Substitutions in a nanobody designed against a DnaA C-terminal domain-containing protein

The target was a chromosomal replication initiator DnaA C-terminal domain-containing protein from Bacteroidales.

Target sequence: MIMINEVSKKTGIPVNDLLGKSRKHEVSCVRQLYYKLLKEKTGFSTAKVAELCSRNHATVLYGIRKVNDMLQIGDKYAVRMWNKIKDLEA

Starting nanobody, numbered sequentially along the chain: QVQLVESGGGLVQAGGSLRLSCAASGYSLSNYNVGWFRQAPGKEREGVAAMFRRLGVILYADSVKGRFTISRDKGKNTVYLQMDSLKPEDTATYYCAARRLGYVYFSFAQWGQGTQVTVSS

Modelled complex:
Amino acid sequence: MIMINEVSKKTGIPVNDLLGKSRKHEVSCVRQLYYKLLKEKTGFSTAKVAELCSRNHATVLYGIRKVNDMLQIGDKYAVRMWNKIKDLEA
Amino acid sequence: QVQLVESGGGLVQAGGSLRLSCAASGYSLSNYNVGWFRQAPGKEREGVAAMFRRLGVILYADSVKGRFTISRDKGKNTVYLQMDSLKPEDTATYYCAARRLGYVYFSFAQWGQGTQVTVSS
Repeated sequence: MIMINEVSKKTGIPVNDLLGKSRKHEVSCVRQLYYKLLKEKTGFSTAKVAELCSRNHATVLYGIRKVNDMLQIGDKYAVRMWNKIKDLEA
Repeated sequence: QVQLVESGGGLVQAGGSLRLSCAASGYSLSNYNVGWFRQAPGKEREGVAAMFRRLGVILYADSVKGRFTISRDKGKNTVYLQMDSLKPEDTATYYCAARRLGYVYFSFAQWGQGTQVTVSS
């Protein structure tokens, strides 16, 4: 899975949790930041990101919107985790 | 700074082929992720094919997989898109794009001006 090991290392969220369906806030937040990271670093569509992550397109689209909103309002956890991964290179 | 110039677009019949070229000047593309994007009127720009050096992968849009091939010629500092089995839905303006490694806040930072590809039925 593209970049997932680096995201896991930087955020402390296990790869299995990022690939899973955990609804724990911290896991869900980092999973959605991972979708955002892939979208921005590849420049491909959200449909392609969903394919790469084996997720429904709607799930990825919503996840990216949600985490963008969280970053815009300055959510402390989202900002901290984003700052740890935003510099990863594709 | 890098300048990107696309060429090779045109009008072609469905089932035909075109080869797009993107020549870079100013810098070597050796430290760049490079790719092709396209945009049809009324649609979002979409990634078609791209080479990601850090990831070590080439990505294709599903709609072009098996029909399009991205490549590069290091000696000519040029990126190519071979487009085979063209369909009317491939009609779009095609853009070459490059992003220097180490720039983490931007997707592709440098873009060509675009070349039109029109596929008639």

All structures and binding changes came from computational predictions, and none was measured.

Trial 1 put serine in place of Tyr105 in the binder's CDR3 loop. The starting design had no reliable pose, so the tyrosine had no assignable contacts. Under this variant, interaction with the target was predicted to be disfavoured. Its placement was also uncertain, leaving the result unexplained, and the starting design remained the parent sequence.

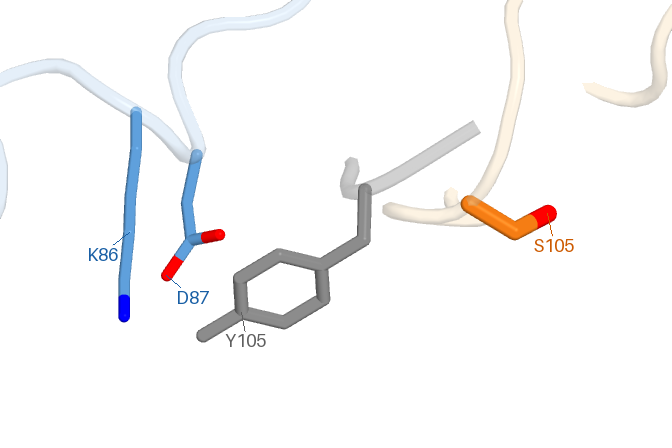
Serine in place of Tyr105 near target Lys86 and Asp87, with the old side chain gray, the new one orange and target residues blue. Each close-up shows one of several predicted models, with close polar atoms joined by dashes; a bond that most other predictions lack is treated as absent in the text.

Trial 2 put arginine in place of Leu55 and phenylalanine in place of Leu59 in CDR2, with serine in place of Gly102 and leucine in place of Val104 in CDR3. None had known contacts. With these in place, the binder was expected to bind worse. No dependable pose emerged to show why, and the set was dropped.

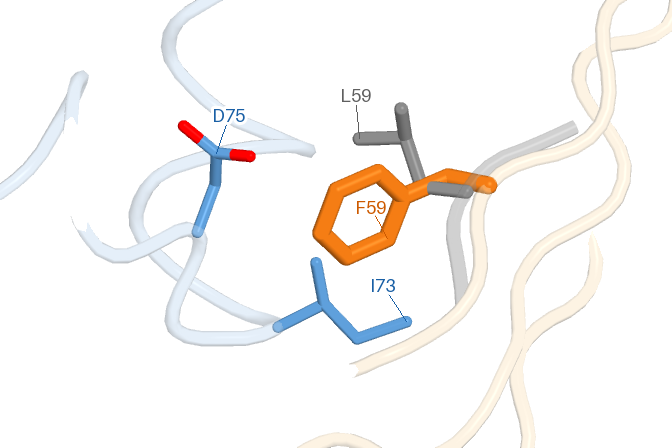
Phenylalanine in place of Leu59 near target Ile73 and Asp75, with the old binder laid onto the new pose.

Trial 3 put glutamate in place of Phe52 in CDR2 and isoleucine in place of Arg99 in CDR3, neither with an established partner. The pair likely made a looser binder than the parent sequence, according to the prediction. The complex again remained unresolved, offering no explanation, and neither was kept.

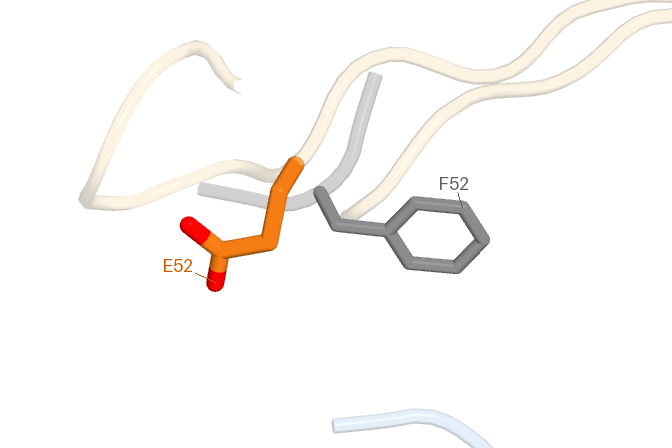
Glutamate in place of Phe52, with the old binder laid onto the new pose and no target residue close enough to draw.

Trial 4 put tyrosine in place of Phe52 and glycine in place of Tyr105, both still without defined contacts. For this pair, predicted binding was far higher, and the variant became the parent sequence. A credible pose appeared, with Tyr52 hydrogen-bonding to the backbone of target Thr42 and packing against that residue and target Ala90. The Gly105 backbone hydrogen-bonded to target Lys41. The added hydroxyl may have anchored CDR2 while glycine let CDR3 fit closely, but their contributions were not separated.

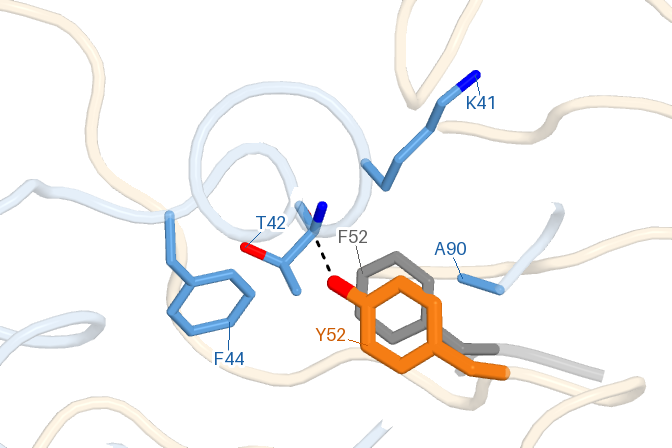
Tyrosine in place of Phe52 among target Lys41, Thr42, Phe44 and Ala90.

Trial 5 put arginine in place of Gly102, whose backbone hydrogen-bonded to target Glu89. The substitution greatly hurt predicted binding and was discarded. Arg102 only grazed Glu89. Although binder Arg54 gained packing on target Ala90, Gly105 lost its hydrogen bond and binder Ser107 lost its packing on target Lys41 and Thr42. In this sequence, the arginine seemed to disturb the loop without forming a compensating charge pair.

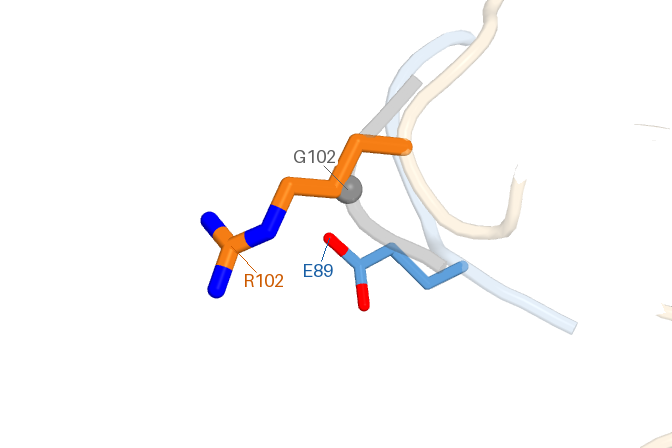
Arginine in place of Gly102 beside target Glu89.

Trial 6 combined arginine in place of Gly102 with glutamate in place of Phe106, a CDR3 residue that packed against target Glu40. Interaction was predicted to be disfavoured, though less severely than with arginine alone, and the parent sequence stood. Arg102 kept the backbone bond to target Glu89 and packed against it, while Glu106 made only glancing contact with Glu40. Glutamate may have helped the loop accommodate arginine, at the cost of aromatic packing.

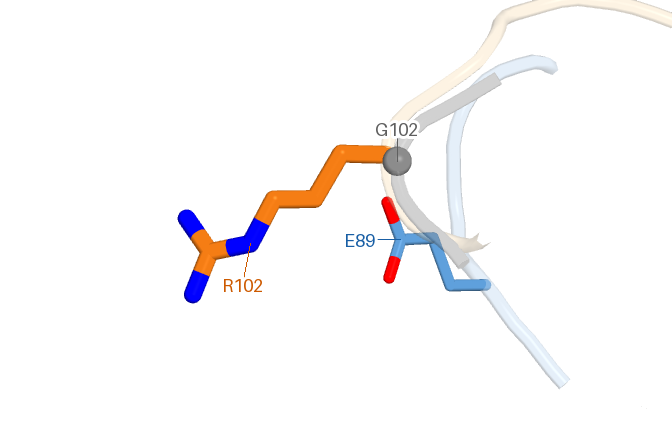
Arginine in place of Gly102, shown with target Glu89.

Trial 7 put tyrosine in place of Asn33, a CDR1 residue in light contact with target Ala90. With tyrosine in place, the binder was expected to bind far worse, and asparagine was retained. The variant could not be placed reliably, possibly because the ring crowded the target's C-terminus.

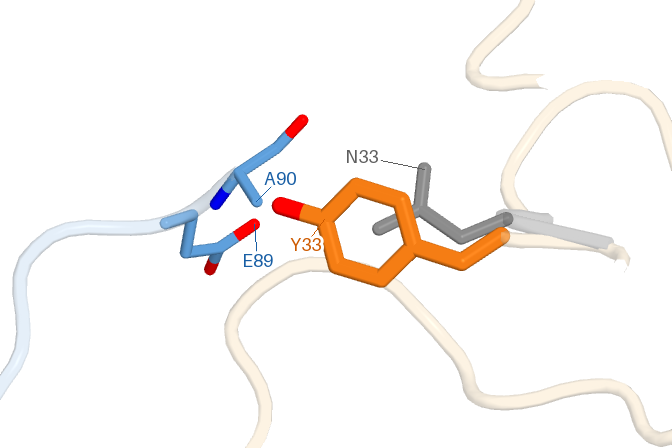
Tyrosine in place of Asn33 near target Glu89 and Ala90, with the variant laid onto the parent's pose.

Trial 8 put lysine in place of Arg54 in CDR2 and arginine in place of Gly102. Arg54 had packed and formed a salt bridge with target Glu89, and its backbone bonded to that of target Ala90. Relative to the parent sequence, the pair made a looser predicted binder and was set aside. Lys54 packed on both residues and kept the backbone bond, while the salt bridge passed to Arg102. The Gly105 bond and Ser107 packing were lost as in trial 5, which may have outweighed the new contacts.

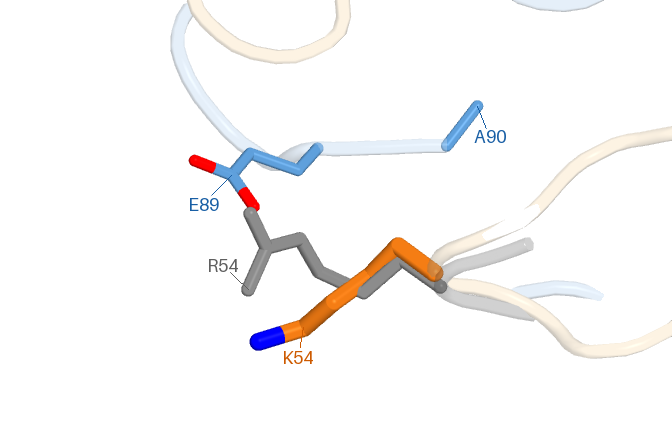
Lysine in place of Arg54 beside target Glu89 and Ala90.

Trial 9 put lysine in place of Arg54, glycine in place of Arg99, arginine in place of Gly102 and glutamate in place of Phe106. Arg99 had no stable target contact, whereas the others engaged target Glu89, Ala90 and Glu40 as described. Predicted binding was higher, and all four entered the parent sequence. Lys54 formed a salt bridge with target Glu89, and Arg102 formed one with target Asp87. Glu106 only skimmed the target, and Gly99 made no lasting contact.

Elsewhere, the backbones of binder Leu101 and Tyr103 bonded to target Ala90 and Lys41, respectively, and Val104 packed on target Lys86. Binder Lys65 no longer sat near the like charge of target Lys48, although the Gly105 bond and Ser107 packing on target Thr42 were lost. Gly99 may have let the loop settle differently, but it was never tested alone.

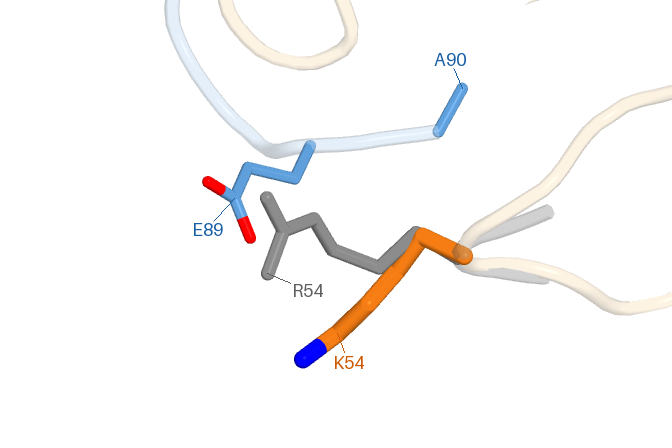
Lysine in place of Arg54, shown with target Glu89 and Ala90.

Trial 10 put phenylalanine in place of Tyr52, glycine in place of Arg102, asparagine in place of Gly105 and proline in place of Ala109 in CDR3. Tyr52 had bonded to target Thr42 and Arg102 to target Asp87, while Gly105 brushed target Glu40 and Ala109 had no steady partner. The set hurt predicted binding and was not adopted. Phe52 still packed but lacked the hydrogen-bonding hydroxyl, the Asp87 salt bridge disappeared, and binder Lys54 and Leu101 lost their backbone bonds to target Ala90. These losses probably contributed, though no single substitution could be blamed.

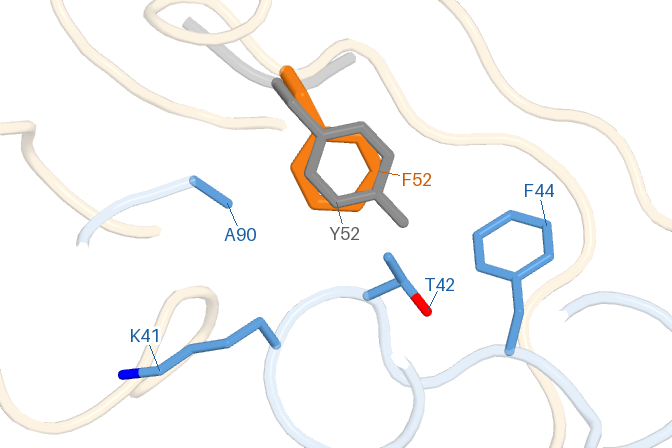
Phenylalanine in place of Tyr52 among target Lys41, Thr42, Phe44 and Ala90.

Trial 11 put isoleucine in place of Leu101 and asparagine in place of Tyr103, CDR3 residues whose backbones bonded to target Ala90 and Lys41. Interaction was predicted to be favoured, and both were carried forward. Those bonds persisted and Ile101 added packing on Ala90, although binder Ser107 lost a bond to the Lys41 backbone and Phe108 lost packing on target Thr42. A closer fit of the branched side chain was one possible explanation, but neither substitution was isolated.

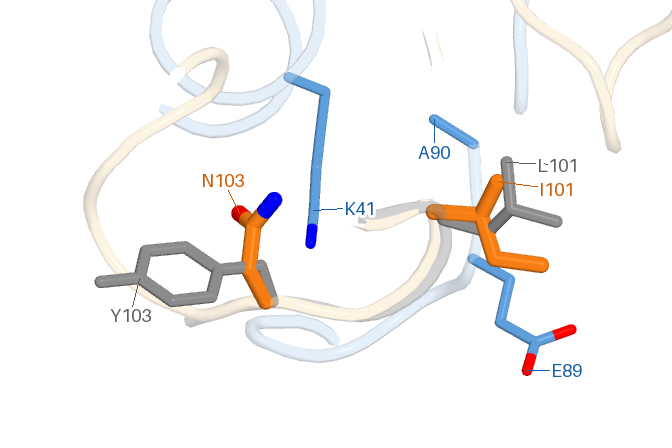
Isoleucine in place of Leu101 and asparagine in place of Tyr103, with target Lys41, Glu89 and Ala90.

Trial 12 put glutamate in place of Gly105, which lay in light contact with target Glu40. With glutamate in place, the binder was expected to bind far worse, so glycine stayed. Glu105 found no stable partner, Ile101 lost its backbone bond to target Ala90, and Arg102 lost its hold on target Asp87. The loop may have needed glycine's flexibility, with repulsion from Glu40 a possible added cost.

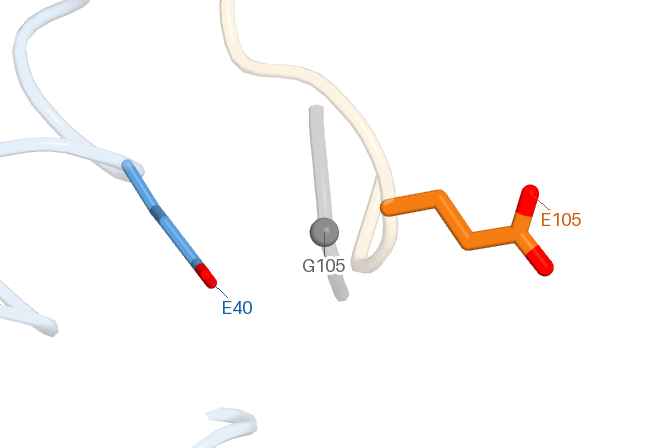
Glutamate in place of Gly105 near target Glu40.

Trial 13 put threonine in place of Ile101, which held target Ala90, and phenylalanine in place of Arg102, which paired with target Asp87 and packed on Glu89. The predicted binder was neither appreciably tighter nor looser, and the parent sequence was retained. Thr101 kept the Ala90 contacts and added a hydrogen bond to Glu89, against which Phe102 packed. These contacts may have offset the loss of the salt bridges from binder positions 54 and 102.

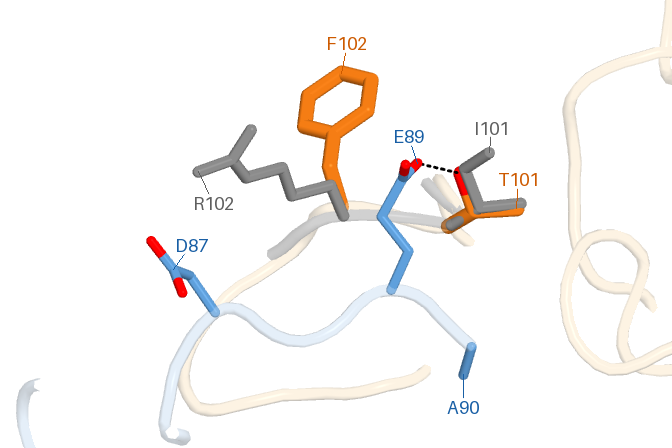
Threonine in place of Ile101 and phenylalanine in place of Arg102, with target Asp87, Glu89 and Ala90.

Trial 14 put tyrosine in place of Leu59 and, in CDR3, lysine in place of Asn103, arginine in place of Gly105 and histidine in place of Phe108. Leu59 had packed against target Ile2, Thr42, Phe44 and Leu52, Asn103 bonded to target Lys41, and the others lightly touched target Glu40 and Thr42. Predicted binding was far lower, and the set was rejected. No reliable pose remained. Crowding of the largely hydrophobic patch or loss of the glycine could have been responsible.

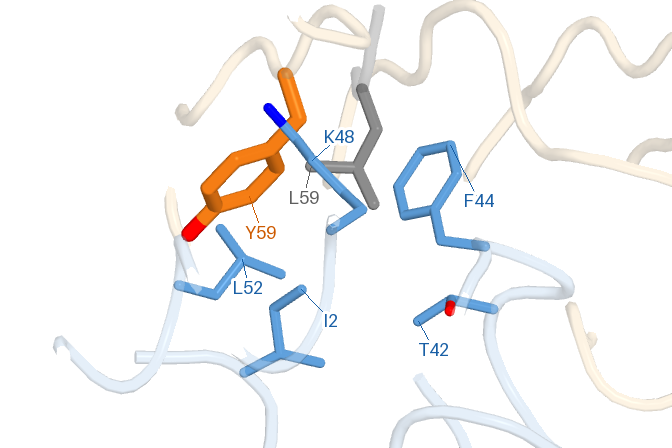
Tyrosine in place of Leu59 among target Ile2, Thr42, Phe44, Lys48 and Leu52.

Trial 15 put serine in place of Asn103, whose backbone bonded to target Lys41. The substitution helped predicted binding and joined the parent sequence. That bond remained, while binder Ser107 regained its bond to the Lys41 backbone and Phe108 packed on target Thr42 again. Tyrosine at 103 had also allowed these contacts, so the gain probably reflected loop positioning more than small size alone.

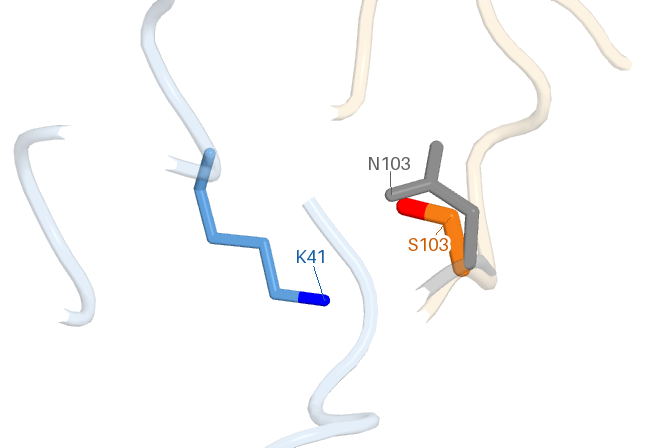
Serine in place of Asn103 beside target Lys41.

Trial 16 put phenylalanine in place of Arg53 and tryptophan in place of Leu55 in CDR2, with asparagine in place of Arg102 and proline in place of Ser107 in CDR3. Arg53 had grazed target Ala90, and Leu55 packed on target Ile2, Met3 and Ala90. Arg102 paired with target Asp87 and Glu89, and Ser107 bonded to the backbone of target Glu40 and Lys41. Interaction was predicted to be strongly disfavoured, and none was kept. The pose became uncertain and the cause could not be isolated, although proline lacks both the hydroxyl and the backbone NH available to serine.

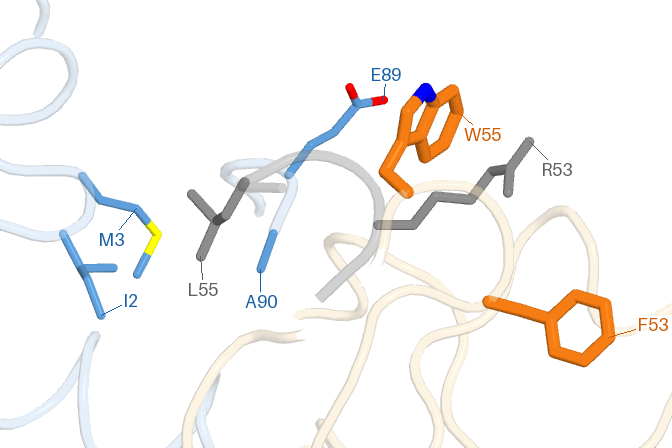
Tryptophan in place of Leu55 and phenylalanine in place of Arg53 near target Ile2, Met3, Glu89 and Ala90, with the variant laid onto the parent's pose.

Trial 17 put methionine in place of Ala50, a CDR2 residue packed against target Phe44. With methionine in place, the binder was expected to bind far worse, and alanine was kept. No trustworthy pose was found, suggesting too little room for the longer side chain.

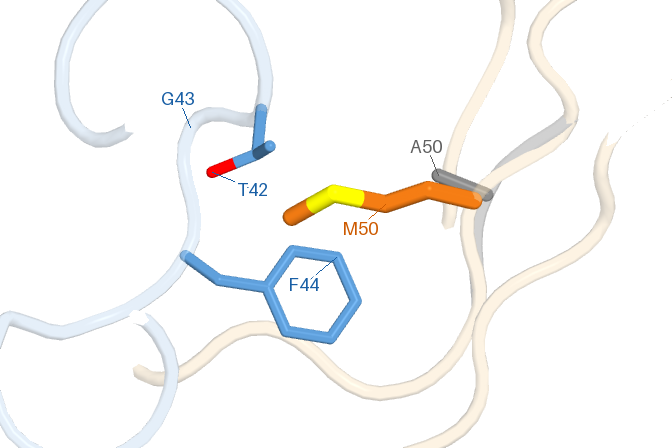
Methionine in place of Ala50 near target Thr42, Gly43 and Phe44, with the variant laid onto the parent's pose.

Trial 18 again put tyrosine in place of Asn33, which still just reached target Ala90. This made a far looser predicted binder than the parent sequence and was discarded. The pose was lost as in trial 7, consistent with crowding in both backgrounds.

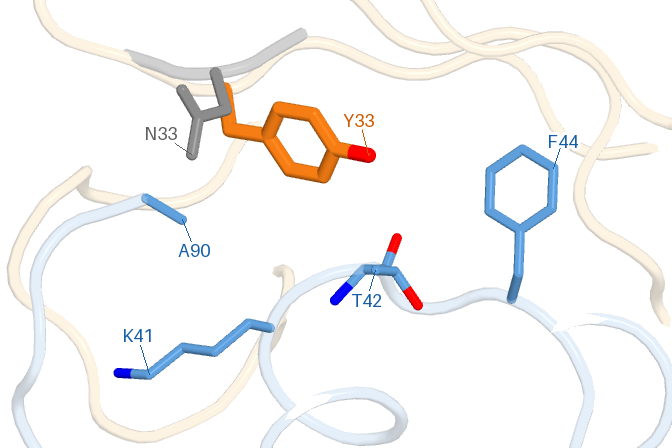
Tyrosine in place of Asn33 near target Lys41, Thr42, Phe44 and Ala90, with the variant laid onto the parent's pose.

Trial 19 put threonine in place of Ile58, a CDR2 residue without steady target contact, and leucine in place of Arg102, which paired with target Asp87 and Glu89. Predicted binding was far lower, and neither was adopted. The variant had no dependable pose. Because a design with Phe102 had held its own in trial 13, lost charge was not a sufficient explanation, and Ile58 may have supported the shape of CDR2.

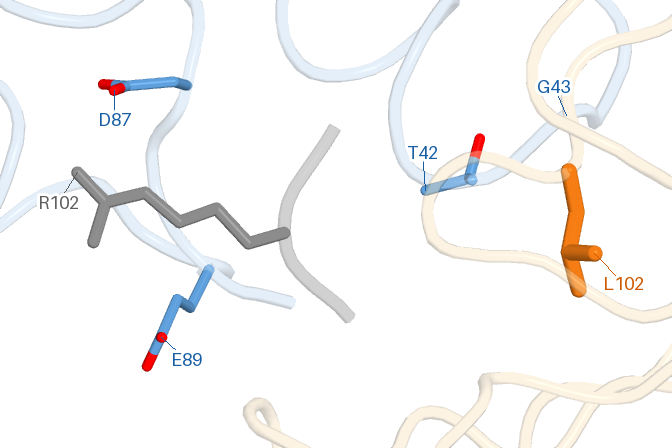
Leucine in place of Arg102 near target Thr42, Gly43, Asp87 and Glu89, with the variant laid onto the parent's pose.

The best design came from trial 15 and differed from the start by Tyr52, Lys54, Gly99, Ile101, Arg102, Ser103, Gly105 and Glu106. It had a confidently modelled interface and far better predicted binding than the starting nanobody.

Final sequence: QVQLVESGGGLVQAGGSLRLSCAASGYSLSNYNVGWFRQAPGKEREGVAAMYRKLGVILYADSVKGRFTISRDKGKNTVYLQMDSLKPEDTATYYCAAGRIRSVGESFAQWGQGTQVTVSS

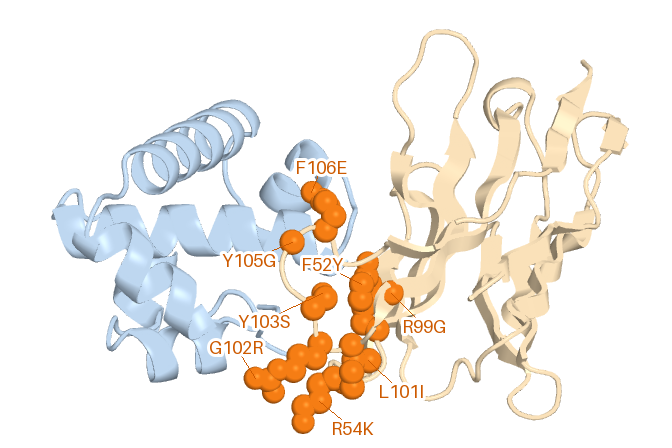
The final complex, with the target pale blue, the binder pale orange and side chains that differ from the start as orange spheres.

Overall, the predictions favoured a binder that engaged both the target's Glu40 to Phe44 segment and its C-terminal tail. At the first site, binder Tyr52 and Ser107 offered hydroxyls to the target backbone, supported by backbone bonds from Ser103 and Gly105 and packing from Phe108. Small Ala50 fitted against target Phe44, while aliphatic Leu55 and Leu59 covered the hydrophobic surface around target Ile2, Met3 and Leu52. In the framework, Phe37 packed on target Gly43, and Tyr60 and Asp62 held target Lys48.

At the tail, the predictions favoured backbone bonds from binder positions 54, 55 and 101 to target Ala90, with a branched side chain at 101. Arg102 complemented target Asp87 and Glu89, but it featured in an improvement only alongside Lys54, Gly99 and Glu106, and phenylalanine was tolerated there together with Thr101. The clearest substitutions to avoid were tyrosine at 33, methionine at 50 and glutamate at 105, each of which alone sharply reduced predicted binding.